Scientist: Which surface of the target, a DUF4878 domain-containing protein from Bacteriovoracales, does this nanobody cover? Here are the sequences, each numbered sequentially.

Target: MFFLKRLIILTLSFQALASASTSKDVALAYMNSLDMQNKEELRQYTSKELYEKLNKNNLLERYFKSRPKKKREYKVKITDSKVVKGFVLVRLTDEKGETQSLKLGKNKQGEYKVQEILHLD

Starting nanobody: QVQLVESGGGLVQAGGSLRLSCAASRSISRFLLDGWYRQAPGKQRELVADILNEKSAEYADSVKGRFTIARDNAKNTAYLQMNSLKPEDTAVYYCNAVGPPALFRALWGQGTQVTVSS

Modelled complex:
């Protein structure tokens, strides 16, 4: 009885972790993939269209080469988010107050992806 | 809003020189004004030169030894010195700036035409 209750709790926790990533989780994973310079992870958290745009003209490679490899020196946090007709806008702010807005939407499998980088400011 | 403006293009005979400038409308210390691209008619835009950091620059093979990229942070300006120009260098030239660390952002100028006659 006690062992079975522990197994049920562990499986529920595991299933909750494997169910789906929130828009916040996806935005943070996107930023981490840039910090870690991980193209495969970046592709996982971006739409196909956005990834191809970011990777065009060697722009992504230049961006990575121009940045120091810092695991924790560029701390970015979510400072605002709101749901807008079928997608989520997430505002990211770095330690020095620079901002960027991301547009996130769901793919056909219901997974959030970063679909667009907004240059509004 | 930061805007990039290219200048210094024009018509030049083969073997000649041009110096392109790219000015930012305000301070861009949080952006790296570090890339020059070109696009010839019917071709894809290609990277010509960039500055990866203060100590190094990289160039397309077709321009190595002829082109030099530089940056003047006090003037918010980047330069592309183009020497020994060839007709194949004819293109619209664009400058590019990439944004702060961990916030992927790219700015492009409107371009300046360079035409090299034989």
């Amino acid at each position: 009885m006690f062992f079975l209750k522990r197994l049920i709790i562990l499986t529920l926790s595991f299933q909750a972790l494997a169910s789906a990533s929130t828009s916040k989780d996806v935005a943070l994973a996107y930023m981490n993939s840039l910090d870690m310079q991980n193209k495969e992870e970046l592709r996982q958290y971006t739409s196909k269209e956005l990834y191809e745009k970011l990777n065009k003209n060697n722009l992504l490679e230049r961006y990575f080469k121009s940045r120091p490899k810092k695991k924790r020196e560029y701390k970015v946090k979510i400072t605002d988010s709101k749901v807008v007709k079928g997608f989520v806008l997430v505002r990211l702010t770095d330690e020095k107050g620079e901002t960027q807005s991301l547009k996130l939407g769901k793919n056909k499998q219901g997974e959030y992806k970063v679909q667009e980088i907004l240059h509004l400011d | 809003q930061v805007q990039l403006v290219e200048s210094g293009g024009g018509l030049v005979q083969a073997g000649g020189s041009l110096r392109l400038s790219c000015a930012a409308s305000r301070s861009i210390s949080r952006f790296l004004l570090d890339g020059w691209y070109r696009q010839a008619p019917g071709k894809q835009r290609e990277l010509v030169a960039d500055i990866l950091n203060e100590k190094s620059a990289e160039y397309a093979d077709s321009v190595k030894g002829r082109f030099t990229i530089a940056r003047d942070n006090a003037k918010n300006t980047a330069y592309l010195q183009m020497n020994s120009l060839k007709p194949e260098d004819t293109a619209v030239y664009y400058c590019n700036a990439v944004g702060p660390p961990a916030l992927f952002r790219a700015l492009w100028g409107q371009g300046t035409q360079v035409t090299v006659s034989s």

Colleague: A helical face around Arg62 and Tyr63, with neighboring leucines, and the strands bearing Asp94 and Gln100. All structures and binding effects here are computed, not measured. Mutations are in the binder, and their contact partners are the target's.

Scientist: What does leucine 103 to serine do? This CDR3 leucine lies against target Val76, Leu92, Asp94, Glu98 and Gln100.

Colleague: It is predicted to weaken binding greatly, leaving no reliable pose. Serine is probably too small and polar to cover those strands.

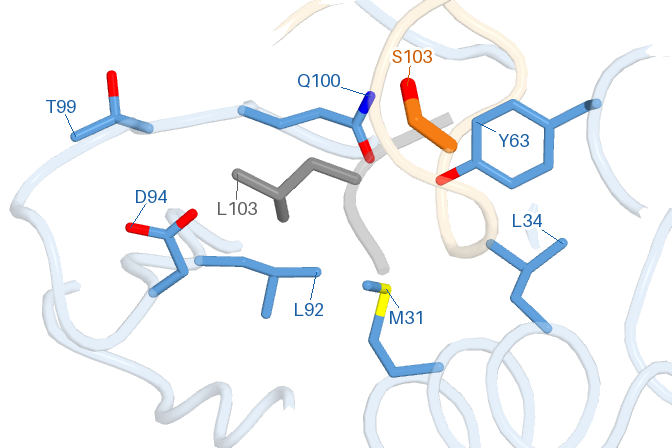
Leucine 103 to serine near target Leu92 and Gln100, with the old side chain gray, the new orange and the target blue. Dashes in these pictures mark polar contacts in a single prediction; the text counts only contacts that most of the models share.

Scientist: And aspartate 34 to asparagine, glutamate 58 to tryptophan and proline 101 to methionine? Binder Asp34 salt-bridges Arg62, Glu58 grazes Lys65, and Pro101 meets Arg67.

Colleague: That mutant is a much poorer predicted binder. It has no dependable placement, so the cause stays open.

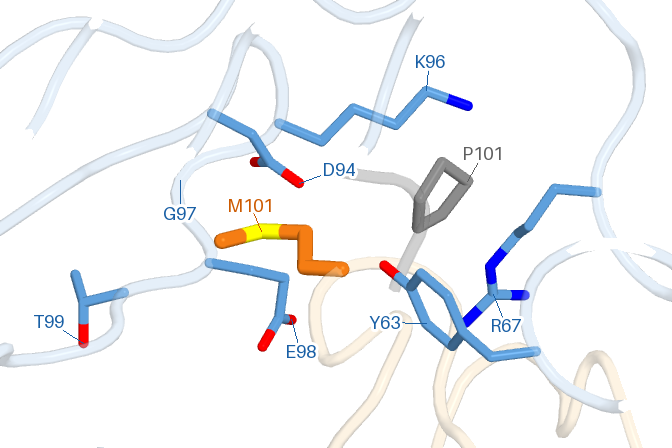
Proline 101 to methionine near target Tyr63 and Arg67.

Scientist: What about glycine 35 to glutamine, valine 98 to glutamine and phenylalanine 104 to leucine? The glycine brushes Arg62, the valine touches Tyr63, and the phenylalanine sits among Leu34, Leu54, Leu60, Tyr63 and Ile117.

Colleague: The modelled interaction gets weaker, and the pose is uncertain. Reduced hydrophobic contact may contribute.

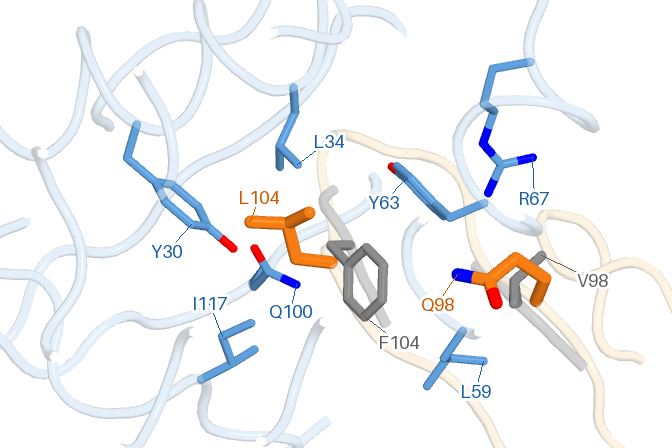
Phenylalanine 104 to leucine and valine 98 to glutamine near target Leu34 and Tyr63.

Scientist: Suppose we take aspartate 34 to valine, in CDR1, with leucine 52 to lysine, in CDR2? The old residues contact Arg62 and Lys65, respectively.

Colleague: This is a better predicted binder and becomes the current lead. Binder Val34 has no stable partner, Lys52 reaches Ser66, and Leu33 now meets Arg62 and Ser66. Closer packing along the helix may outweigh the lost salt bridge.

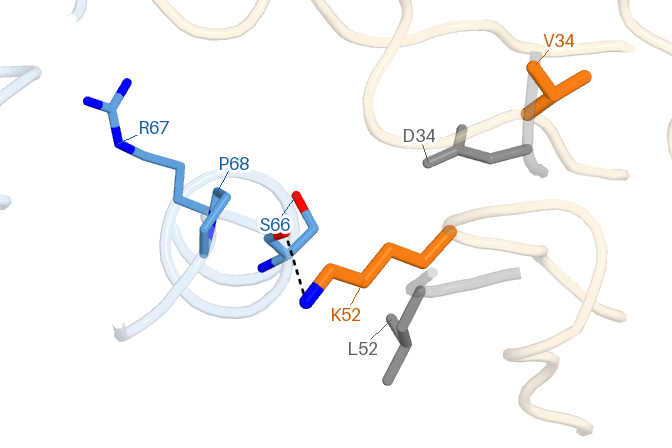
Leucine 52 to lysine and aspartate 34 to valine, with target Ser66 and Arg67.

Scientist: From there, leucine 33 to isoleucine, proline 101 to leucine and phenylalanine 104 to glycine? Binder Leu33 holds those new contacts, Pro101 touches Tyr74, and Phe104 covers the leucine patch.

Colleague: Predicted binding weakens sharply, with no trustworthy pose. Glycine plausibly leaves the patch bare, though the other mutations may matter.

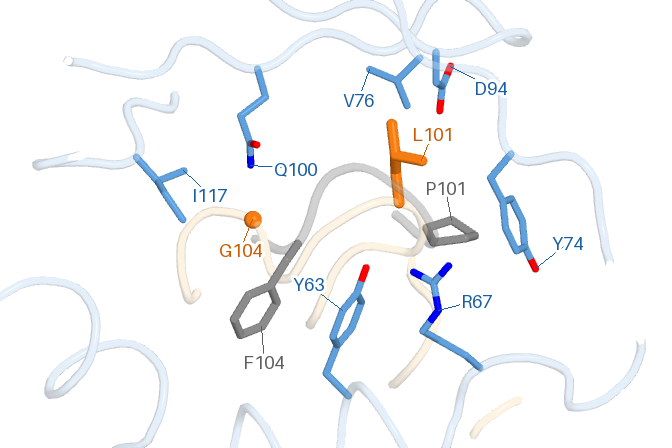
Proline 101 to leucine and phenylalanine 104 to glycine near target Tyr63 and Tyr74.

Scientist: How about alanine 102 to serine, phenylalanine 104 to valine and alanine 106 to phenylalanine? Binder Ala102 touches Tyr74, Phe104 covers that patch, and Ala106 skims Leu59 and His119.

Colleague: The modelled interaction gets much stronger, making this the current lead. Binder Ser102 hydrogen-bonds to Asp94, and Val104 contacts Leu34, Tyr63 and Leu120. Phe106 covers Leu54, Leu59, Tyr63 and Leu120, pairing backbones with Leu120. The two hydrophobic residues seem to share the patch, but no single mutation can take the credit.

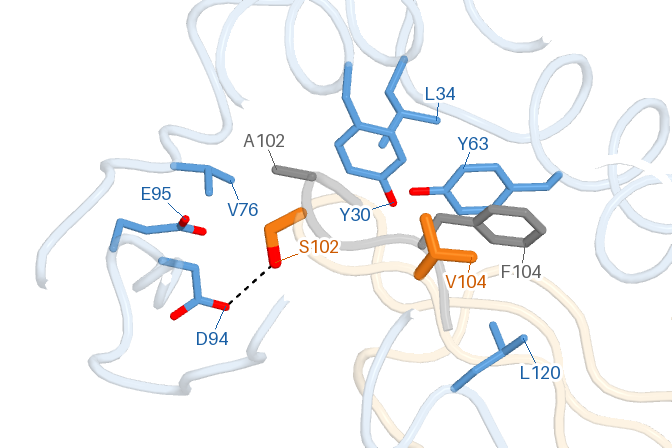
Phenylalanine 104 to valine and alanine 102 to serine near target Leu34, Tyr63 and Asp94.

Scientist: And leucine 32 to lysine? That CDR1 leucine rests against Tyr63, Ser66 and Arg67.

Colleague: It is predicted to strengthen binding, and joins the current lead. The lysine keeps only Ser66, while binder Leu33 and Lys52 gain contacts with Lys65. That rearrangement may help, but the contacts don't clearly explain the gain.

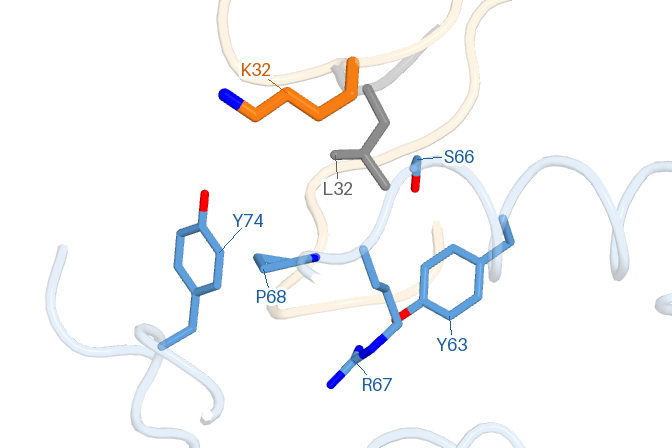
Leucine 32 to lysine beside target Tyr63, Ser66 and Arg67.

Scientist: Leucine 33 to tryptophan with arginine 105 to histidine? The leucine lies along Arg62, Lys65 and Ser66; the arginine hardly reaches Gln100, His119 and Leu120.

Colleague: A far poorer predicted binder results, without a convincing pose. Tryptophan may crowd the helix.

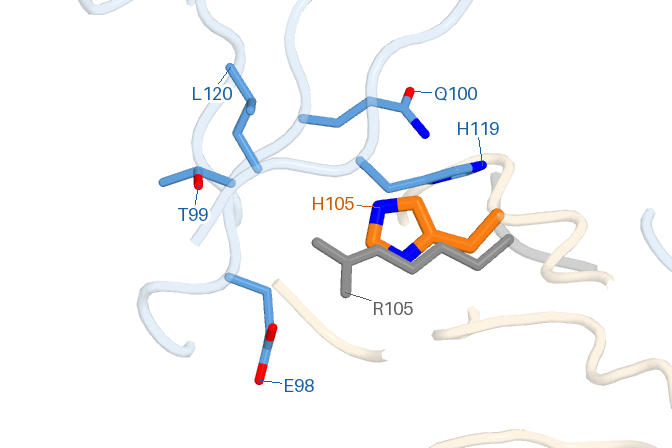
Arginine 105 to histidine near target Gln100 and His119.

Scientist: What of glycine 35 to leucine and proline 101 to aspartate? The glycine brushes Arg62; the proline touches Arg67 and Tyr74, with backbone hydrogen bonds to Tyr63 and Arg67.

Colleague: They are predicted to weaken binding severely, and no pose is credible. Perhaps position 35 lacks room for a side chain, though neither mutation appears alone.

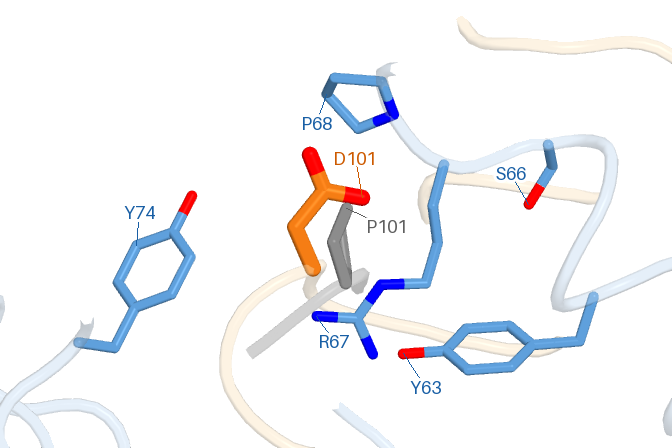
Proline 101 to aspartate near target Arg67 and Tyr74.

Scientist: And phenylalanine 106 to leucine by itself? The ring spans Leu54, Leu59, Tyr63 and Leu120.

Colleague: The modelled interaction gets much weaker. Leucine keeps Leu59 and the Leu120 backbone pairing but misses Leu54 and Tyr63, suggesting that reach matters here.

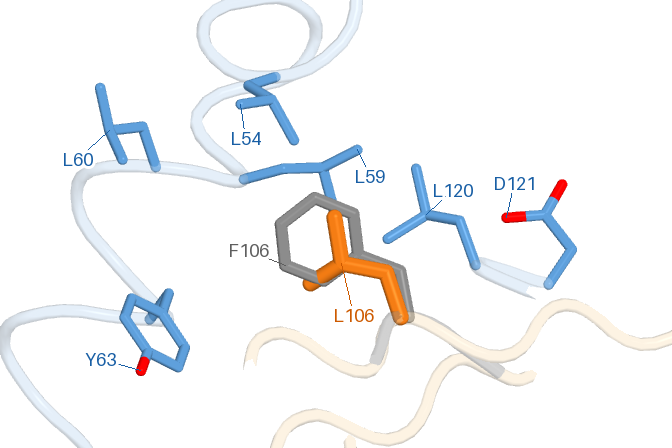
Phenylalanine 106 to leucine among target Leu54, Leu59 and Tyr63.

Scientist: Then phenylalanine 106 to methionine, at the same patch?

Colleague: That is a poorer predicted binder, though less drastically. Methionine reaches all four partners, while binder Arg30 loses Asp94 and Lys96. A flexible chain probably fills the space less well than a flat ring.

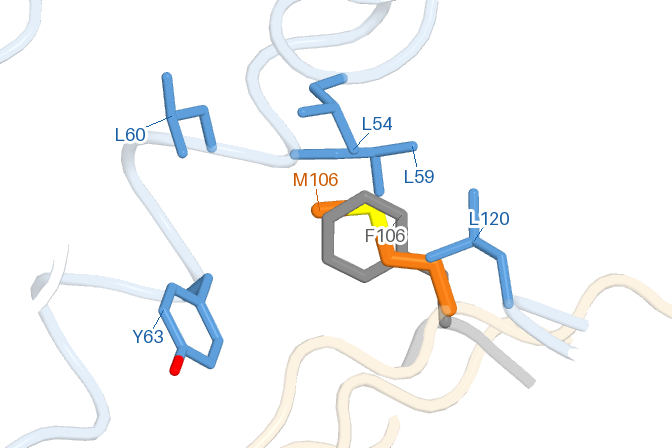
Phenylalanine 106 to methionine among target Leu54, Tyr63 and Leu120.

Scientist: Consider valine 34 to methionine, glutamate 58 to arginine and valine 98 to threonine. Binder Val34 grazes Arg62, Glu58 salt-bridges Lys65, and Val98 contacts Arg62 and Tyr63.

Colleague: Predicted binding is far weaker. Methionine finds no partner, threonine keeps only Tyr63, and the new arginine approaches target Arg62. Trading attraction for repulsion likely contributes.

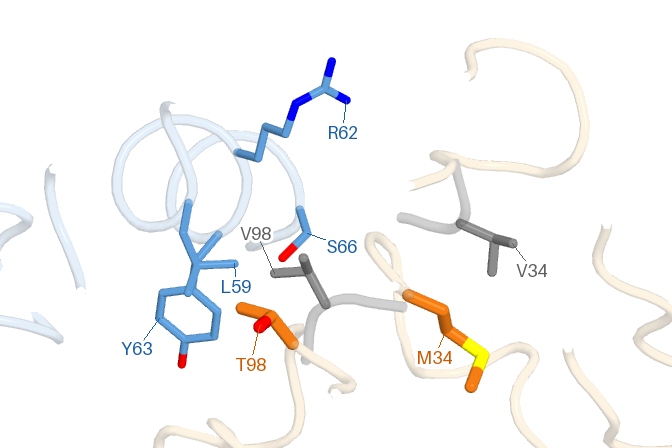
Valine 98 to threonine and valine 34 to methionine near target Arg62 and Tyr63.

Scientist: What does proline 101 to glutamate do alone, given the proline's contacts with Tyr63, Arg67 and Tyr74?

Colleague: Predicted binding is essentially unchanged, so the current lead stays. Glutamate keeps both backbone hydrogen bonds and touches Pro68 and Tyr74. The proline ring itself seems dispensable.

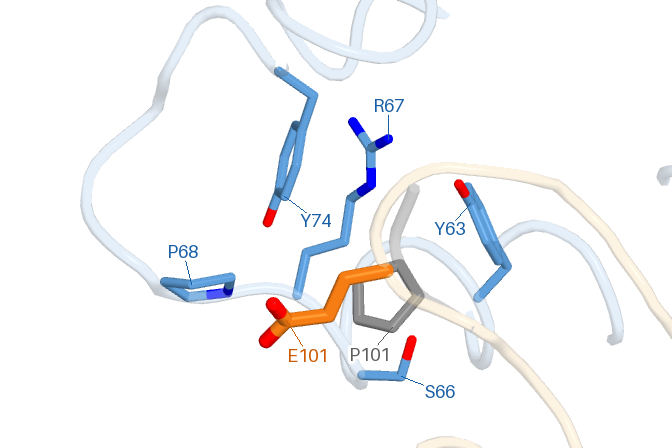
Proline 101 to glutamate near target Arg67, Pro68 and Tyr74.

Scientist: Valine 104 to proline with phenylalanine 106 to tryptophan? Both old residues touch Tyr63 and Leu120.

Colleague: The pair is predicted to weaken binding. Tryptophan gains a hydrogen bond to the Leu59 backbone, but both positions lose Leu120, which probably costs more.

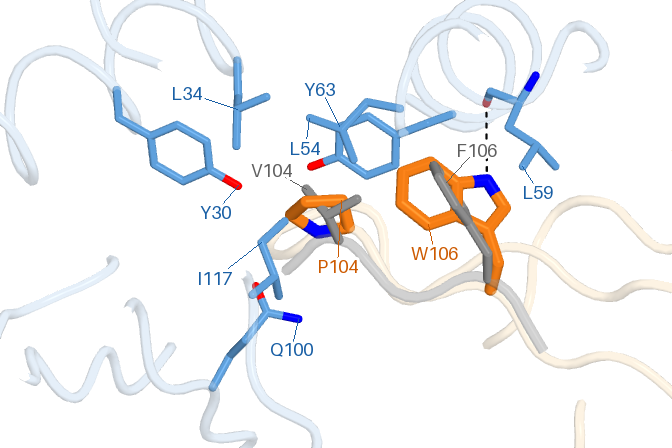
Phenylalanine 106 to tryptophan and valine 104 to proline near target Leu59 and Tyr63.

Scientist: And arginine 30 to serine, lysine 55 to glycine and proline 101 to arginine? Binder Arg30 salt-bridges Asp94, Lys55 has no lasting contact, and Pro101 adjoins Arg67.

Colleague: The modelled interaction gets weaker. Binder Arg101 hydrogen-bonds to Tyr74 but loses the backbone bonds, and positions 30 and 102 both release Asp94. Either loss could matter.

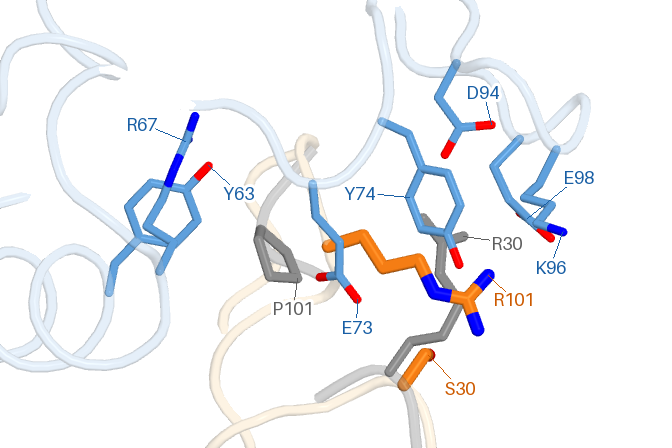
Proline 101 to arginine and arginine 30 to serine near target Tyr74 and Asp94.

Scientist: How about arginine 30 to tryptophan, lysine 52 to glutamine and proline 101 to methionine? The old residues bond to Asp94, Lys65, and Tyr63 and Arg67, respectively.

Colleague: This mutant is a much poorer predicted binder. Tryptophan touches Glu98, glutamine touches Ser66, and of those bonds only the one to Tyr63 survives. The polar losses may add up.

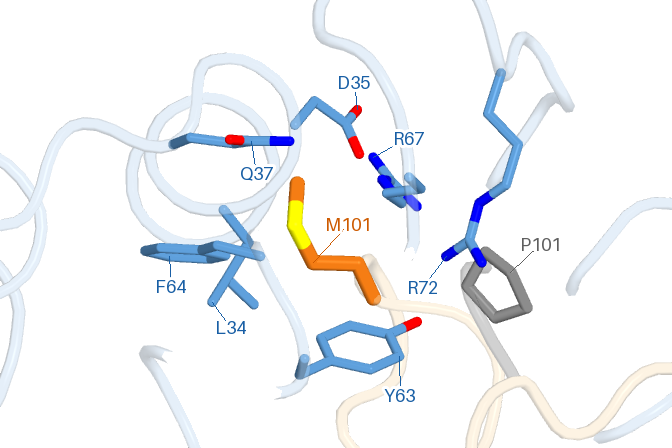
Proline 101 to methionine near target Tyr63 and Arg67.

Scientist: Arginine 30 to lysine, valine 98 to isoleucine and serine 102 to arginine? The arginine and serine engage Asp94; the valine contacts Arg62 and Tyr63.

Colleague: Together they are predicted to weaken binding. Isoleucine keeps its partners, lysine switches to Glu98, and the new arginine salt-bridges Asp35 but nears Arg67. Those bridges apparently don't offset repulsion and the loss of Asp94.

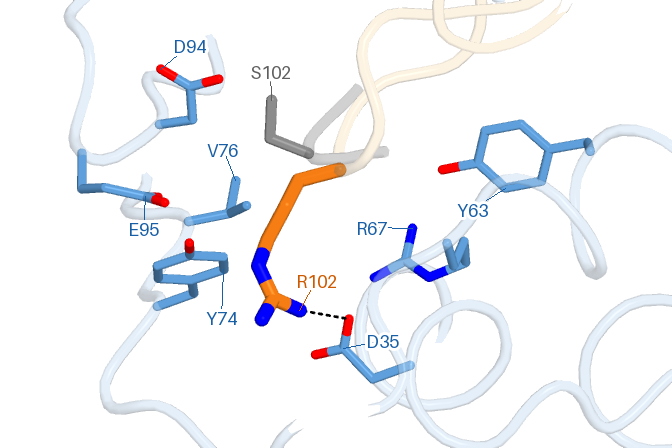
Serine 102 to arginine near target Asp35, Arg67 and Asp94.

Scientist: What about arginine 30 to serine, at the Asp94 bridge, with valine 98 to methionine, against Arg62 and Tyr63?

Colleague: The modelled interaction becomes far weaker. Serine loses contact, while methionine adds Leu59 and binder Asp50 loses some contact with Arg62. The longer side chain may disturb the fit there, compounding the missing bridge.

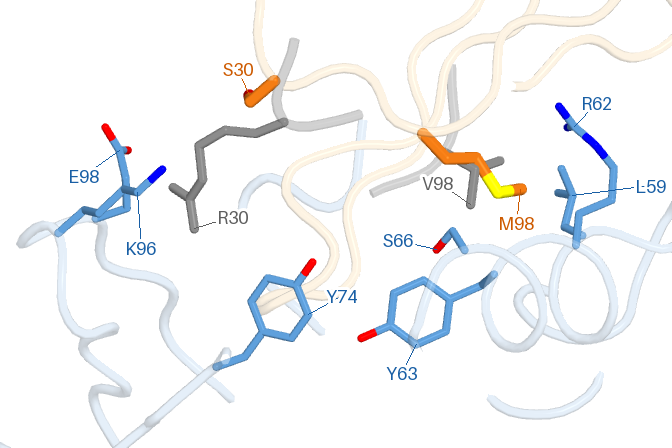
Valine 98 to methionine and arginine 30 to serine, with target Leu59, Arg62 and Tyr63.

Scientist: And leucine 103 to isoleucine with phenylalanine 106 to glycine? The leucine lies along Glu98, Thr99 and Gln100; the ring covers the leucine patch.

Colleague: Predicted binding drops steeply, and no pose is reliable. Losing the ring fits the other results at 106, leaving isoleucine's effect unknown.

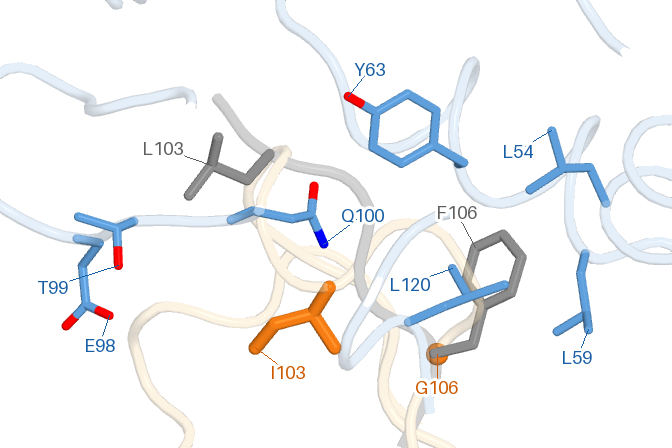
Leucine 103 to isoleucine and phenylalanine 106 to glycine near target Gln100 and Leu59.

Scientist: Which design comes out best overall?

Colleague: The one carrying Lys32, Val34, Lys52, Ser102, Val104 and Phe106, a far better predicted binder than the start, with a confidently modelled interface.

Its sequence: QVQLVESGGGLVQAGGSLRLSCAASRSISRFKLVGWYRQAPGKQRELVADIKNEKSAEYADSVKGRFTIARDNAKNTAYLQMNSLKPEDTAVYYCNAVGPPSLVRFLWGQGTQVTVSS

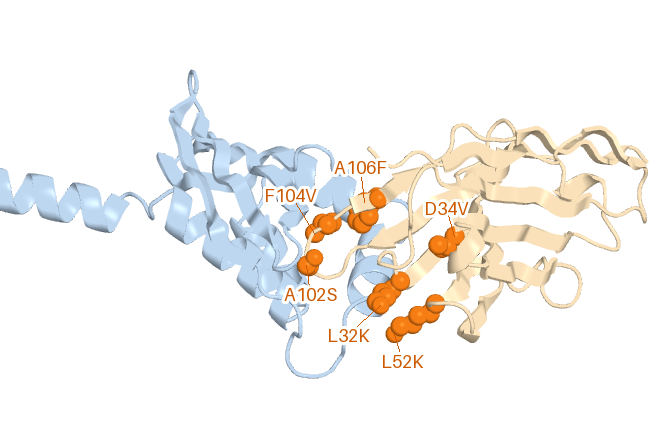
The final complex, with the target pale blue, the binder pale orange and mutated side chains as orange spheres.

Scientist: So what does this target want from a binder?

Colleague: The predictions favor hydrophobic CDR3 coverage around target Tyr63: phenylalanine at binder position 106, valine at 104 and 98, and leucine at 103 along the strands. They also favor lysine at 32 and, with less direct evidence, Arg30 and Ser102 facing target Asp94, Leu33 and Lys52 along the helix, and acidic Asp50 and Glu58 opposite target Arg62 and Lys65. Position 101 accepts proline or glutamate, both preserving its backbone bonds. The predictions argue against serine at 103, smaller or more flexible residues at 106 and, more tentatively, bulk at 33 or 35 and new positive charges beside target Arg62 or Arg67 at positions 58 and 102.